Editing a minibinder against a methyltransferase DNA-binding domain protein

The starting design was a helical minibinder of 94 residues, set against a methylated-DNA-[protein]-cysteine S-methyltransferase DNA binding domain-containing protein from Gammaproteobacteria.

Target sequence: MITSREPLTDAQQHIYSAIAAIPPGRVASYGAIAARAGLPGRARLVGRLLGEVPDDVELPWFRVLRASGHIAMPPGSRGFREQVRRLKAEGVEVVNGRVPLSRFGLDANIDRALWGMPGG

Starting design: MSREARRVLRKFERLARRLRRIYERLVEDPNAYDLEVYRRQIRELDELYEEVLAVGDPSLREVGELVLLMKRFFIEVLFTLEMGEEGFRRWYGR

Modelled complex:
Amino acid sequence: MITSREPLTDAQQHIYSAIAAIPPGRVASYGAIAARAGLPGRARLVGRLLGEVPDDVELPWFRVLRASGHIAMPPGSRGFREQVRRLKAEGVEVVNGRVPLSRFGLDANIDRALWGMPGG
Amino acid sequence: MSREARRVLRKFERLARRLRRIYERLVEDPNAYDLEVYRRQIRELDELYEEVLAVGDPSLREVGELVLLMKRFFIEVLFTLEMGEEGFRRWYGR
């Protein structure tokens, strides 16, 4: 019952809230979520906590990707296929297991600034 | 901008060009490089950040911010490649 369940830590609340805030049709890396949760550098914690989401909490787990835009789950796995399906249903481009964060990321401007830096 | 700050800026521009090439290859194939390649970039970014701090010129503020963001990117790349299949199974097992 609810009264017997341990309350979420502050870090859990902030991370889950940041994930829940990703709008349909947009995505974020684990690190971007950590930073938005006030925990920059804690991308590993984001990944761990997504695996620990309580059964009665729905989060858009499928909108969270690797920093390169790749789906983190192994290609061909059931989770990989489901993530692709859900992203495509929201109009997100997925090609070879990758989403261009420069177009669909919450921080698309940062992604463009980093990787569009002067080539000389 | 001071002479020292211009030197650091030029080092940043050379490093950024190399990192962009690594990024482009990584986008094409997430397993293109062994993990030591990413560790080396992180070390070079740390060294450059120390130079930004040592010079202390306000004109390098944006360079310093980009260096830290690039470092975070490669730390995340390294982490997610090291996790492997087992690390992400708990994620999906619901």
């Amino acid at each position: 019952m609810i009264t017997s369940r341990e309350p979420l830590t502050d870090a859990q609340q902030h991370i889950y809230s940041a994930i829940a805030a990703i709008p349909p049709g947009r995505v974020a890396s684990y690190g971007a979520i950590a930073a938005r949760a006030g925990l920059p550098g804690r991308a590993r914690l984001v990944g761990r906590l997504l695996g620990e989401v309580p059964d009665d909490v729905e989060l858009p787990w499928f909108r969270v990707l690797r920093a390169s835009g790749h789906i983190a789950m192994p290609p061909g796995s059931r989770g990989f296929r489901e993530q692709v399906r859900r992203l495509k249903a929201e109009g997100v481009e997925v090609v070879n297991g990758r989403v261009p964060l420069s177009r669909f990321g919450l921080d698309a401007n940062i992604d463009r600034a980093l990787w569009g830096m002067p080539g000389g | 901008m001071s002479r020292e700050a211009r030197r650091v800026l030029r080092k940043f521009e050379r490093l950024a060009r190399r990192l962009r090439r690594i990024y482009e290859r990584l986008v094409e194939d997430p397993n293109a490089y062994d993990l030591e390649v990413y560790r080396r970039q992180i070390r070079e970014l740390d060294e450059l950040y120390e130079e930004v701090l040592a010079v202390g010129d306000p004109s390098l503020r944006e360079v310093g911010e980009l260096v830290l963001l690039m470092k975070r990117f490669f730390i995340e790349v390294l982490f997610t490649l090291e996790m492997g299949e087992e690390g992400f199974r708990r994620w999906y097992g619901r």

Binder helix 1 lay against target W115, S68 and H70, helix 3 ran from target L114 toward Y30, R44 and R66, and helix 4 reached target L50 and M73. All structures and outcomes here were computed, not measured.

The first mutant, Y23->V, was predicted to be a far worse binder than the start. In helix 1, the tyrosine had rested on target W115 and hydrogen-bonded to target R98. Valine gave no reliable pose, perhaps because it was too short to fill that space.

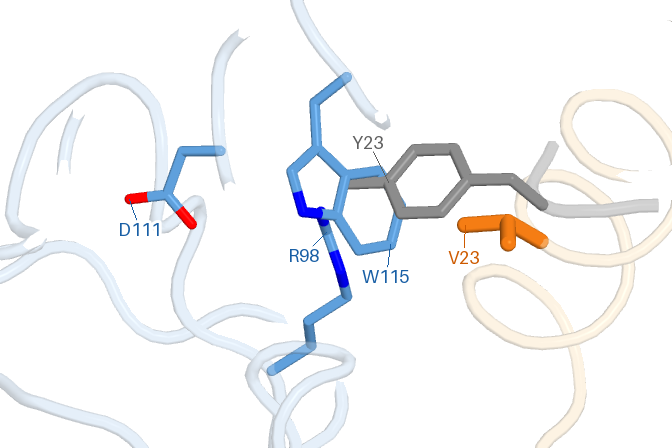
Y23->V is shown near target R98, D111 and W115, with the old side chain gray, the new one orange and target residues blue. Only one of the repeated predictions is pictured each time, with dashes for its possible hydrogen bonds; the text follows the consensus of the predictions, so the two can differ.

L35->E made the modelled binder stickier toward the target and became the running best. Neither side chain at this helix 2 position touched the target consistently, so direct contacts did not explain the gain.

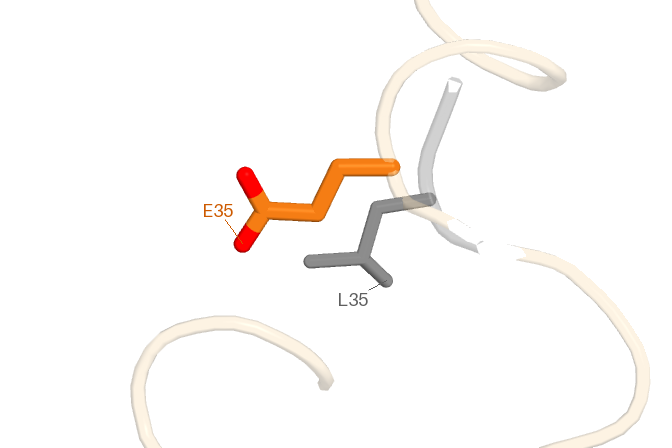
L35->E is shown with no target residue close enough to draw.

L68->M was a predicted loss for binding. Neither residue held a contact from this helix 3 site. Binder helix 4 lost some packing on target M73 and P74, for no evident reason.

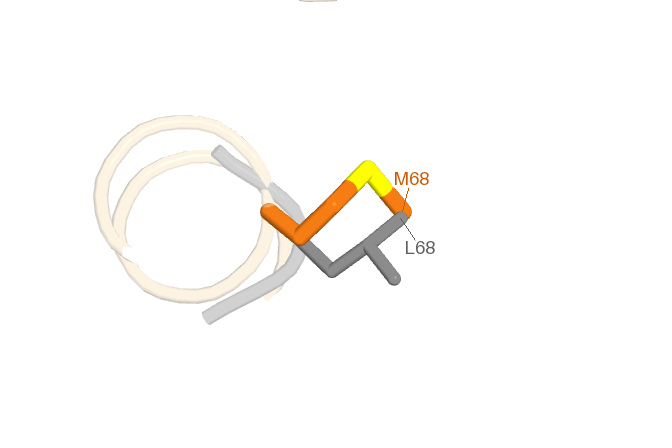
L68->M is shown with no target residue in drawing range.

Given L66->M + E76->F + L81->A, the mutant was expected to fall far short of the running best, and it could not be placed reliably. Of these helix 3 residues, the leucines had only grazed the target, whereas E76 had hydrogen-bonded to the backbone of target Y30 and G31. Phenylalanine's ring cannot make those bonds, a likely cause, though not tested alone.

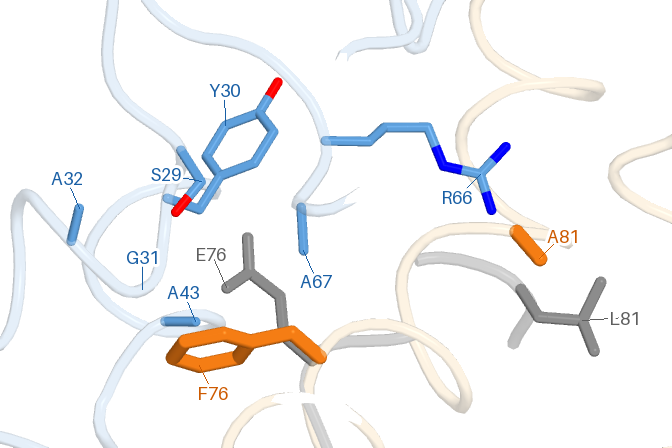
E76->F + L81->A are laid onto the earlier pose, near target Y30, G31, R66 and A67.

In silico, L53->M lowered affinity. This helix 2 position had no lasting target contact before or after, and the mixed packing changes elsewhere offered no clear explanation.

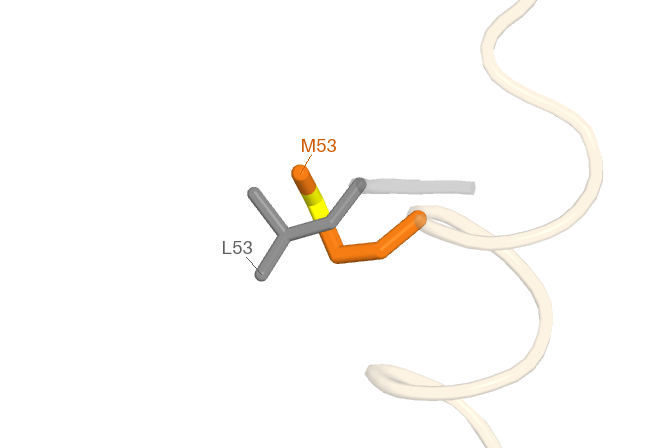
L53->M is shown with no target residue near enough to include.

The R72->D mutant was predicted to bind better than the running best, and replaced it. In helix 3, arginine had merely brushed target P40. With aspartate the pose shifted, and the residue hydrogen-bonded to the backbone of target G41, R42 and A43. A short carboxylate suits the exposed backbone NH groups where a helix begins, and probably also suited this arginine-rich surface.

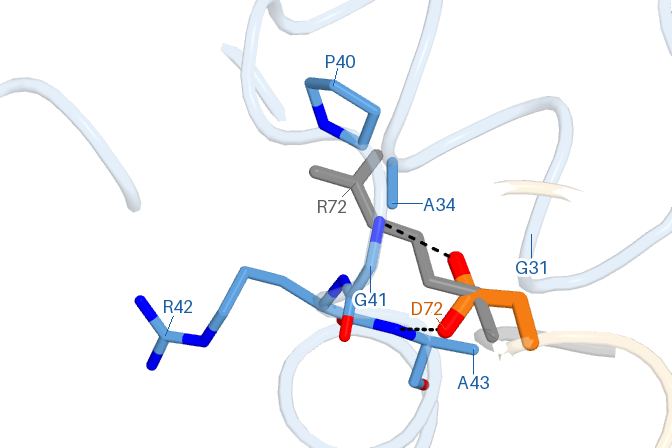
R72->D is shown near target G41, R42 and A43, with the old binder laid onto the new pose.

L26->A left the modelled binder far less sticky. The helix 1 leucine had only skimmed target H70, but with alanine, binder Y23 and V27 lost their hold on target R98. Its bulk may have kept those neighbours positioned.

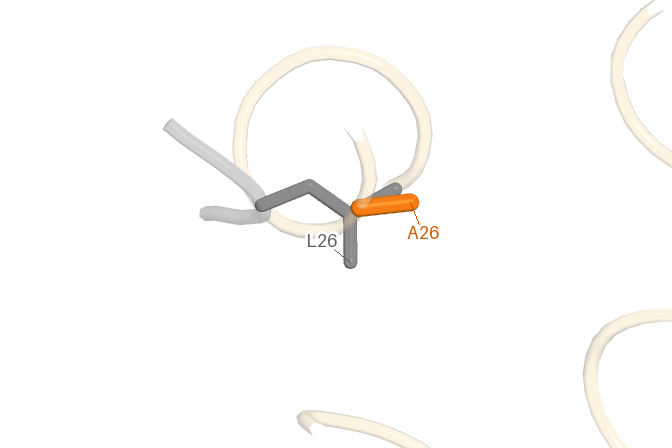
L26->A is shown with the old binder laid onto the new pose and no target residue in range.

Y23->M + I75->D + V77->Q amounted to a computed loss for binding. Binder M23 stayed against target W115 but lacked the bond to R98. In helix 3, D75 formed a salt bridge with target R44, and Q77 hydrogen-bonded to target R66, where both positions had previously only packed. Binder D72, however, lost its bond to target G41. No single edit could be blamed.

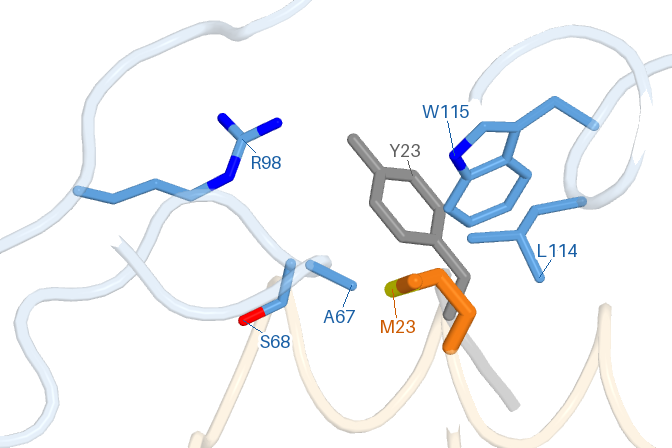
Y23->M is shown near target S68, R98, L114 and W115.

With V77->Q alone, predicted binding fell far below the running best. Glutamine again bonded to target R66, but binder E76 lost its bonds to the backbone of target Y30 and G31. In this setting, the new bond apparently came at the expense of more valuable ones.

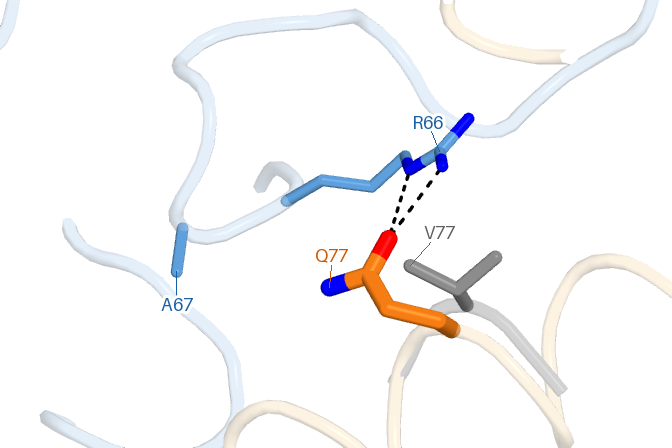
V77->Q is shown beside target R66 and A67.

Y23->M + I75->D + W91->Y raised the computed affinity, and all three were carried forward. Binder M23 lay on target L114 and W115, and binder D75 again paired with target R44. In helix 4, Y91 kept tryptophan's contacts with target Y30, G47 and L50 while adding G51, W61 and M73. The smaller ring may have seated better, although the credit belonged to the set.

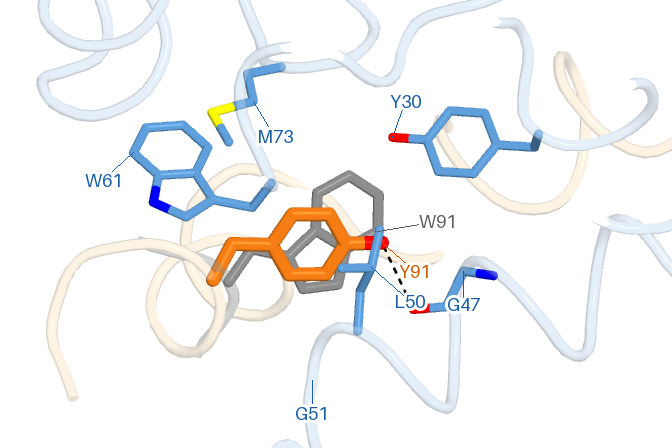
W91->Y is shown among target Y30, G47, L50, G51, W61 and M73.

The E24->N + E76->D + F79->R + L81->Y mutant was a far worse predicted binder than the running best. The pose shifted, binder position 24 left target W115, and binder Y81 settled on target Y30, A43 and R44. The shorter D76 paired with target R66 but lacked glutamate's backbone bonds, while R79 replaced a well-packed ring with positive charge beside target R44. Either change could plausibly have hurt.

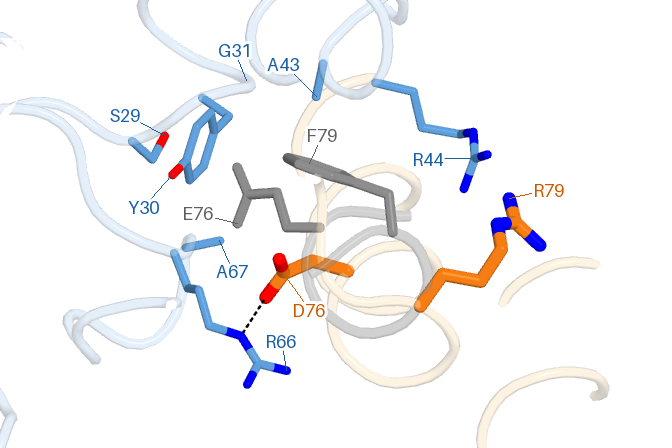
E76->D + F79->R are shown near target Y30, G31, R44 and R66.

L68->M, made this time on the newer running best, left the modelled binder about as sticky as before. Leucine now touched target P40, and methionine added G41 without evident benefit. The same edit had been costly earlier, so its effect depended on the surrounding design.

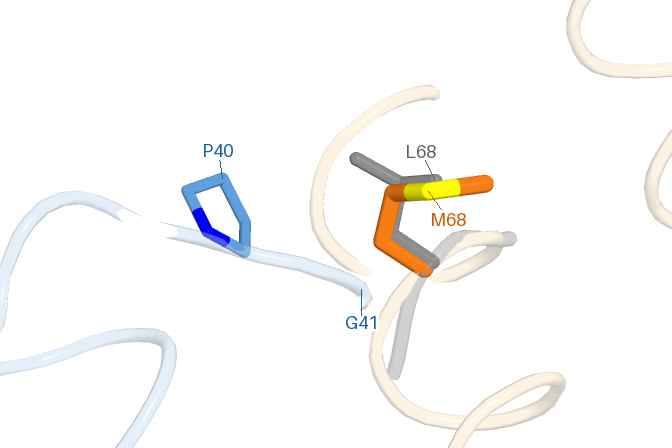
L68->M is shown beside target P40 and G41.

Y91->L was a setback for predicted binding. Leucine still reached target L50 and W61, but gave up Y30, G51, M73 and the bond to the G47 backbone. Hydrophobicity alone seemed insufficient here.

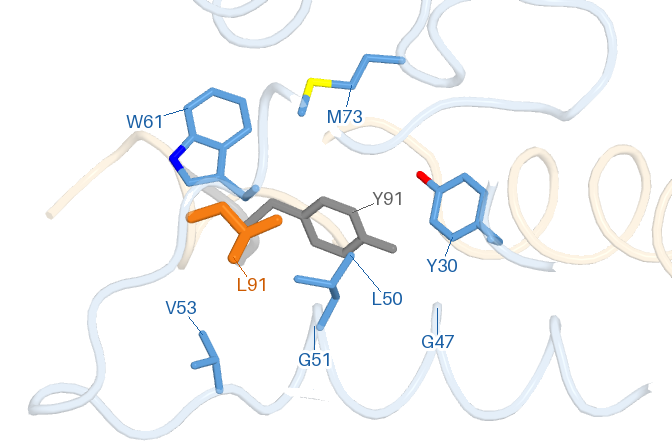
Y91->L is shown among target Y30, G47, L50, W61 and M73.

Given L66->T + M70->K + V77->Q + F79->I, all in helix 3, the mutant was expected to surpass the running best, and took its place. T66 kept target A113 but lost P118, and K70 turned a glancing contact with target L114 into a hydrogen bond to its backbone. Q77 bonded to target R66, while I79 retained target Y30, R44 and G47 but lost A43. This time binder E76 kept its backbone bonds, which may explain why glutamine was tolerated. The individual contributions remained unresolved.

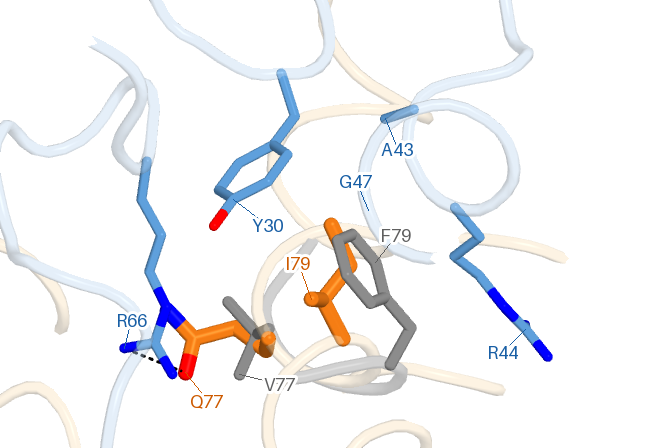
F79->I + V77->Q are shown near target Y30, R44, G47 and R66.

In silico, Y91->T reduced affinity. Threonine touched target W61 and bonded to the L50 backbone, but no longer reached G47, G51 or M73. As with leucine, the smaller side chain apparently underfilled the site.

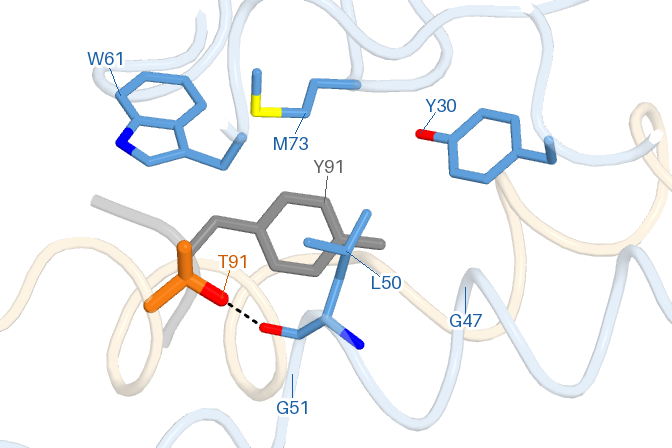
Y91->T is shown among target G47, L50, G51, W61 and M73.

The R17->A + L78->Y + Y92->F mutant was predicted to bind far worse than the running best. Binder position 17 had no stable contact either way, and position 78 stayed on target R44. In helix 4, F92 kept target W61 and M73 but lost R78 and the bond to the G79 backbone. The missing hydroxyl was a reasonable suspect, though the other edits could have contributed.

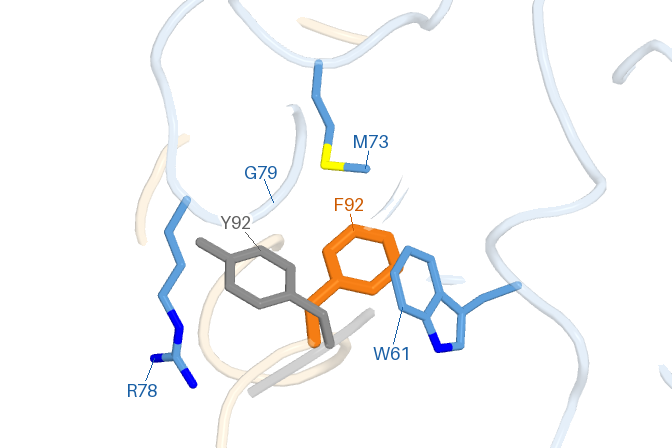
Y92->F is shown near target W61, M73, R78 and G79.

D75->W rendered the modelled binder less sticky. Tryptophan still leaned on target R44 but could not form the salt bridge, suggesting that charge served this site better than bulk.

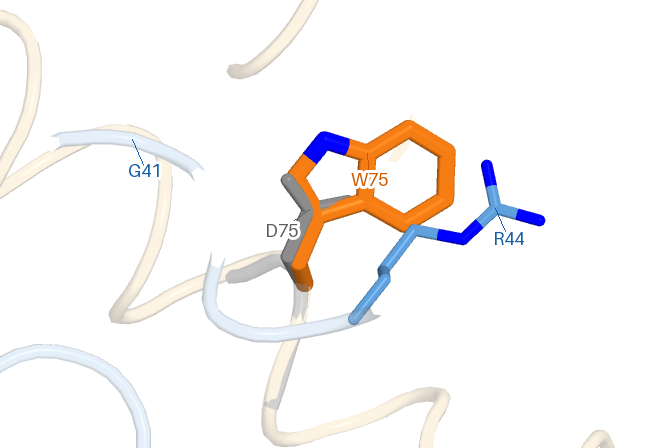
D75->W is shown beside target G41 and R44.

The best design overall carried Y23->M + L35->E + L66->T + M70->K + R72->D + I75->D + V77->Q + F79->I + W91->Y. It was predicted to bind far better than the start, with a confidently modelled interface.

Final design: MSREARRVLRKFERLARRLRRIMERLVEDPNAYDEEVYRRQIRELDELYEEVLAVGDPSLREVGETVLLKKDFFDEQLITLEMGEEGFRRYYGR

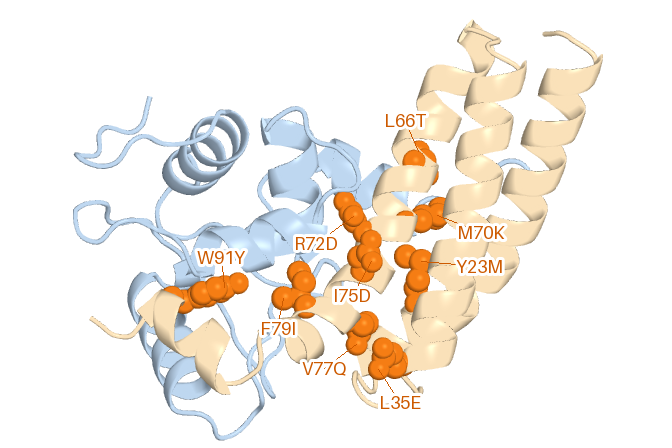
The final complex is shown with the target pale blue, the binder pale orange and side chains that differ from the start as orange spheres.

The predictions favored acidic side chains along binder helix 3: D72 against the target backbone at G41 and A43, D75 beside target R44, and E76 reaching the backbone of target Y30 and G31. In helix 4 they favored tyrosines at 91 and 92, combining ring packing on target W61 and M73 with hydrogen bonds. Binder M23, L69 and F73 supplied sizeable nonpolar side chains around target L114 and W115, and glutamate was preferred to leucine at binder position 35 for unexplained reasons.

The predictions disfavored small replacements at binder positions 23, 26 and 91, and tryptophan at 75. Less certainly, because the edits came in groups, they argued against replacing binder E76, removing the hydroxyl of binder Y92, or adding positive charge at binder position 79. Glutamine at binder position 77 was part of a predicted gain only in a design that preserved the backbone bonds made by E76.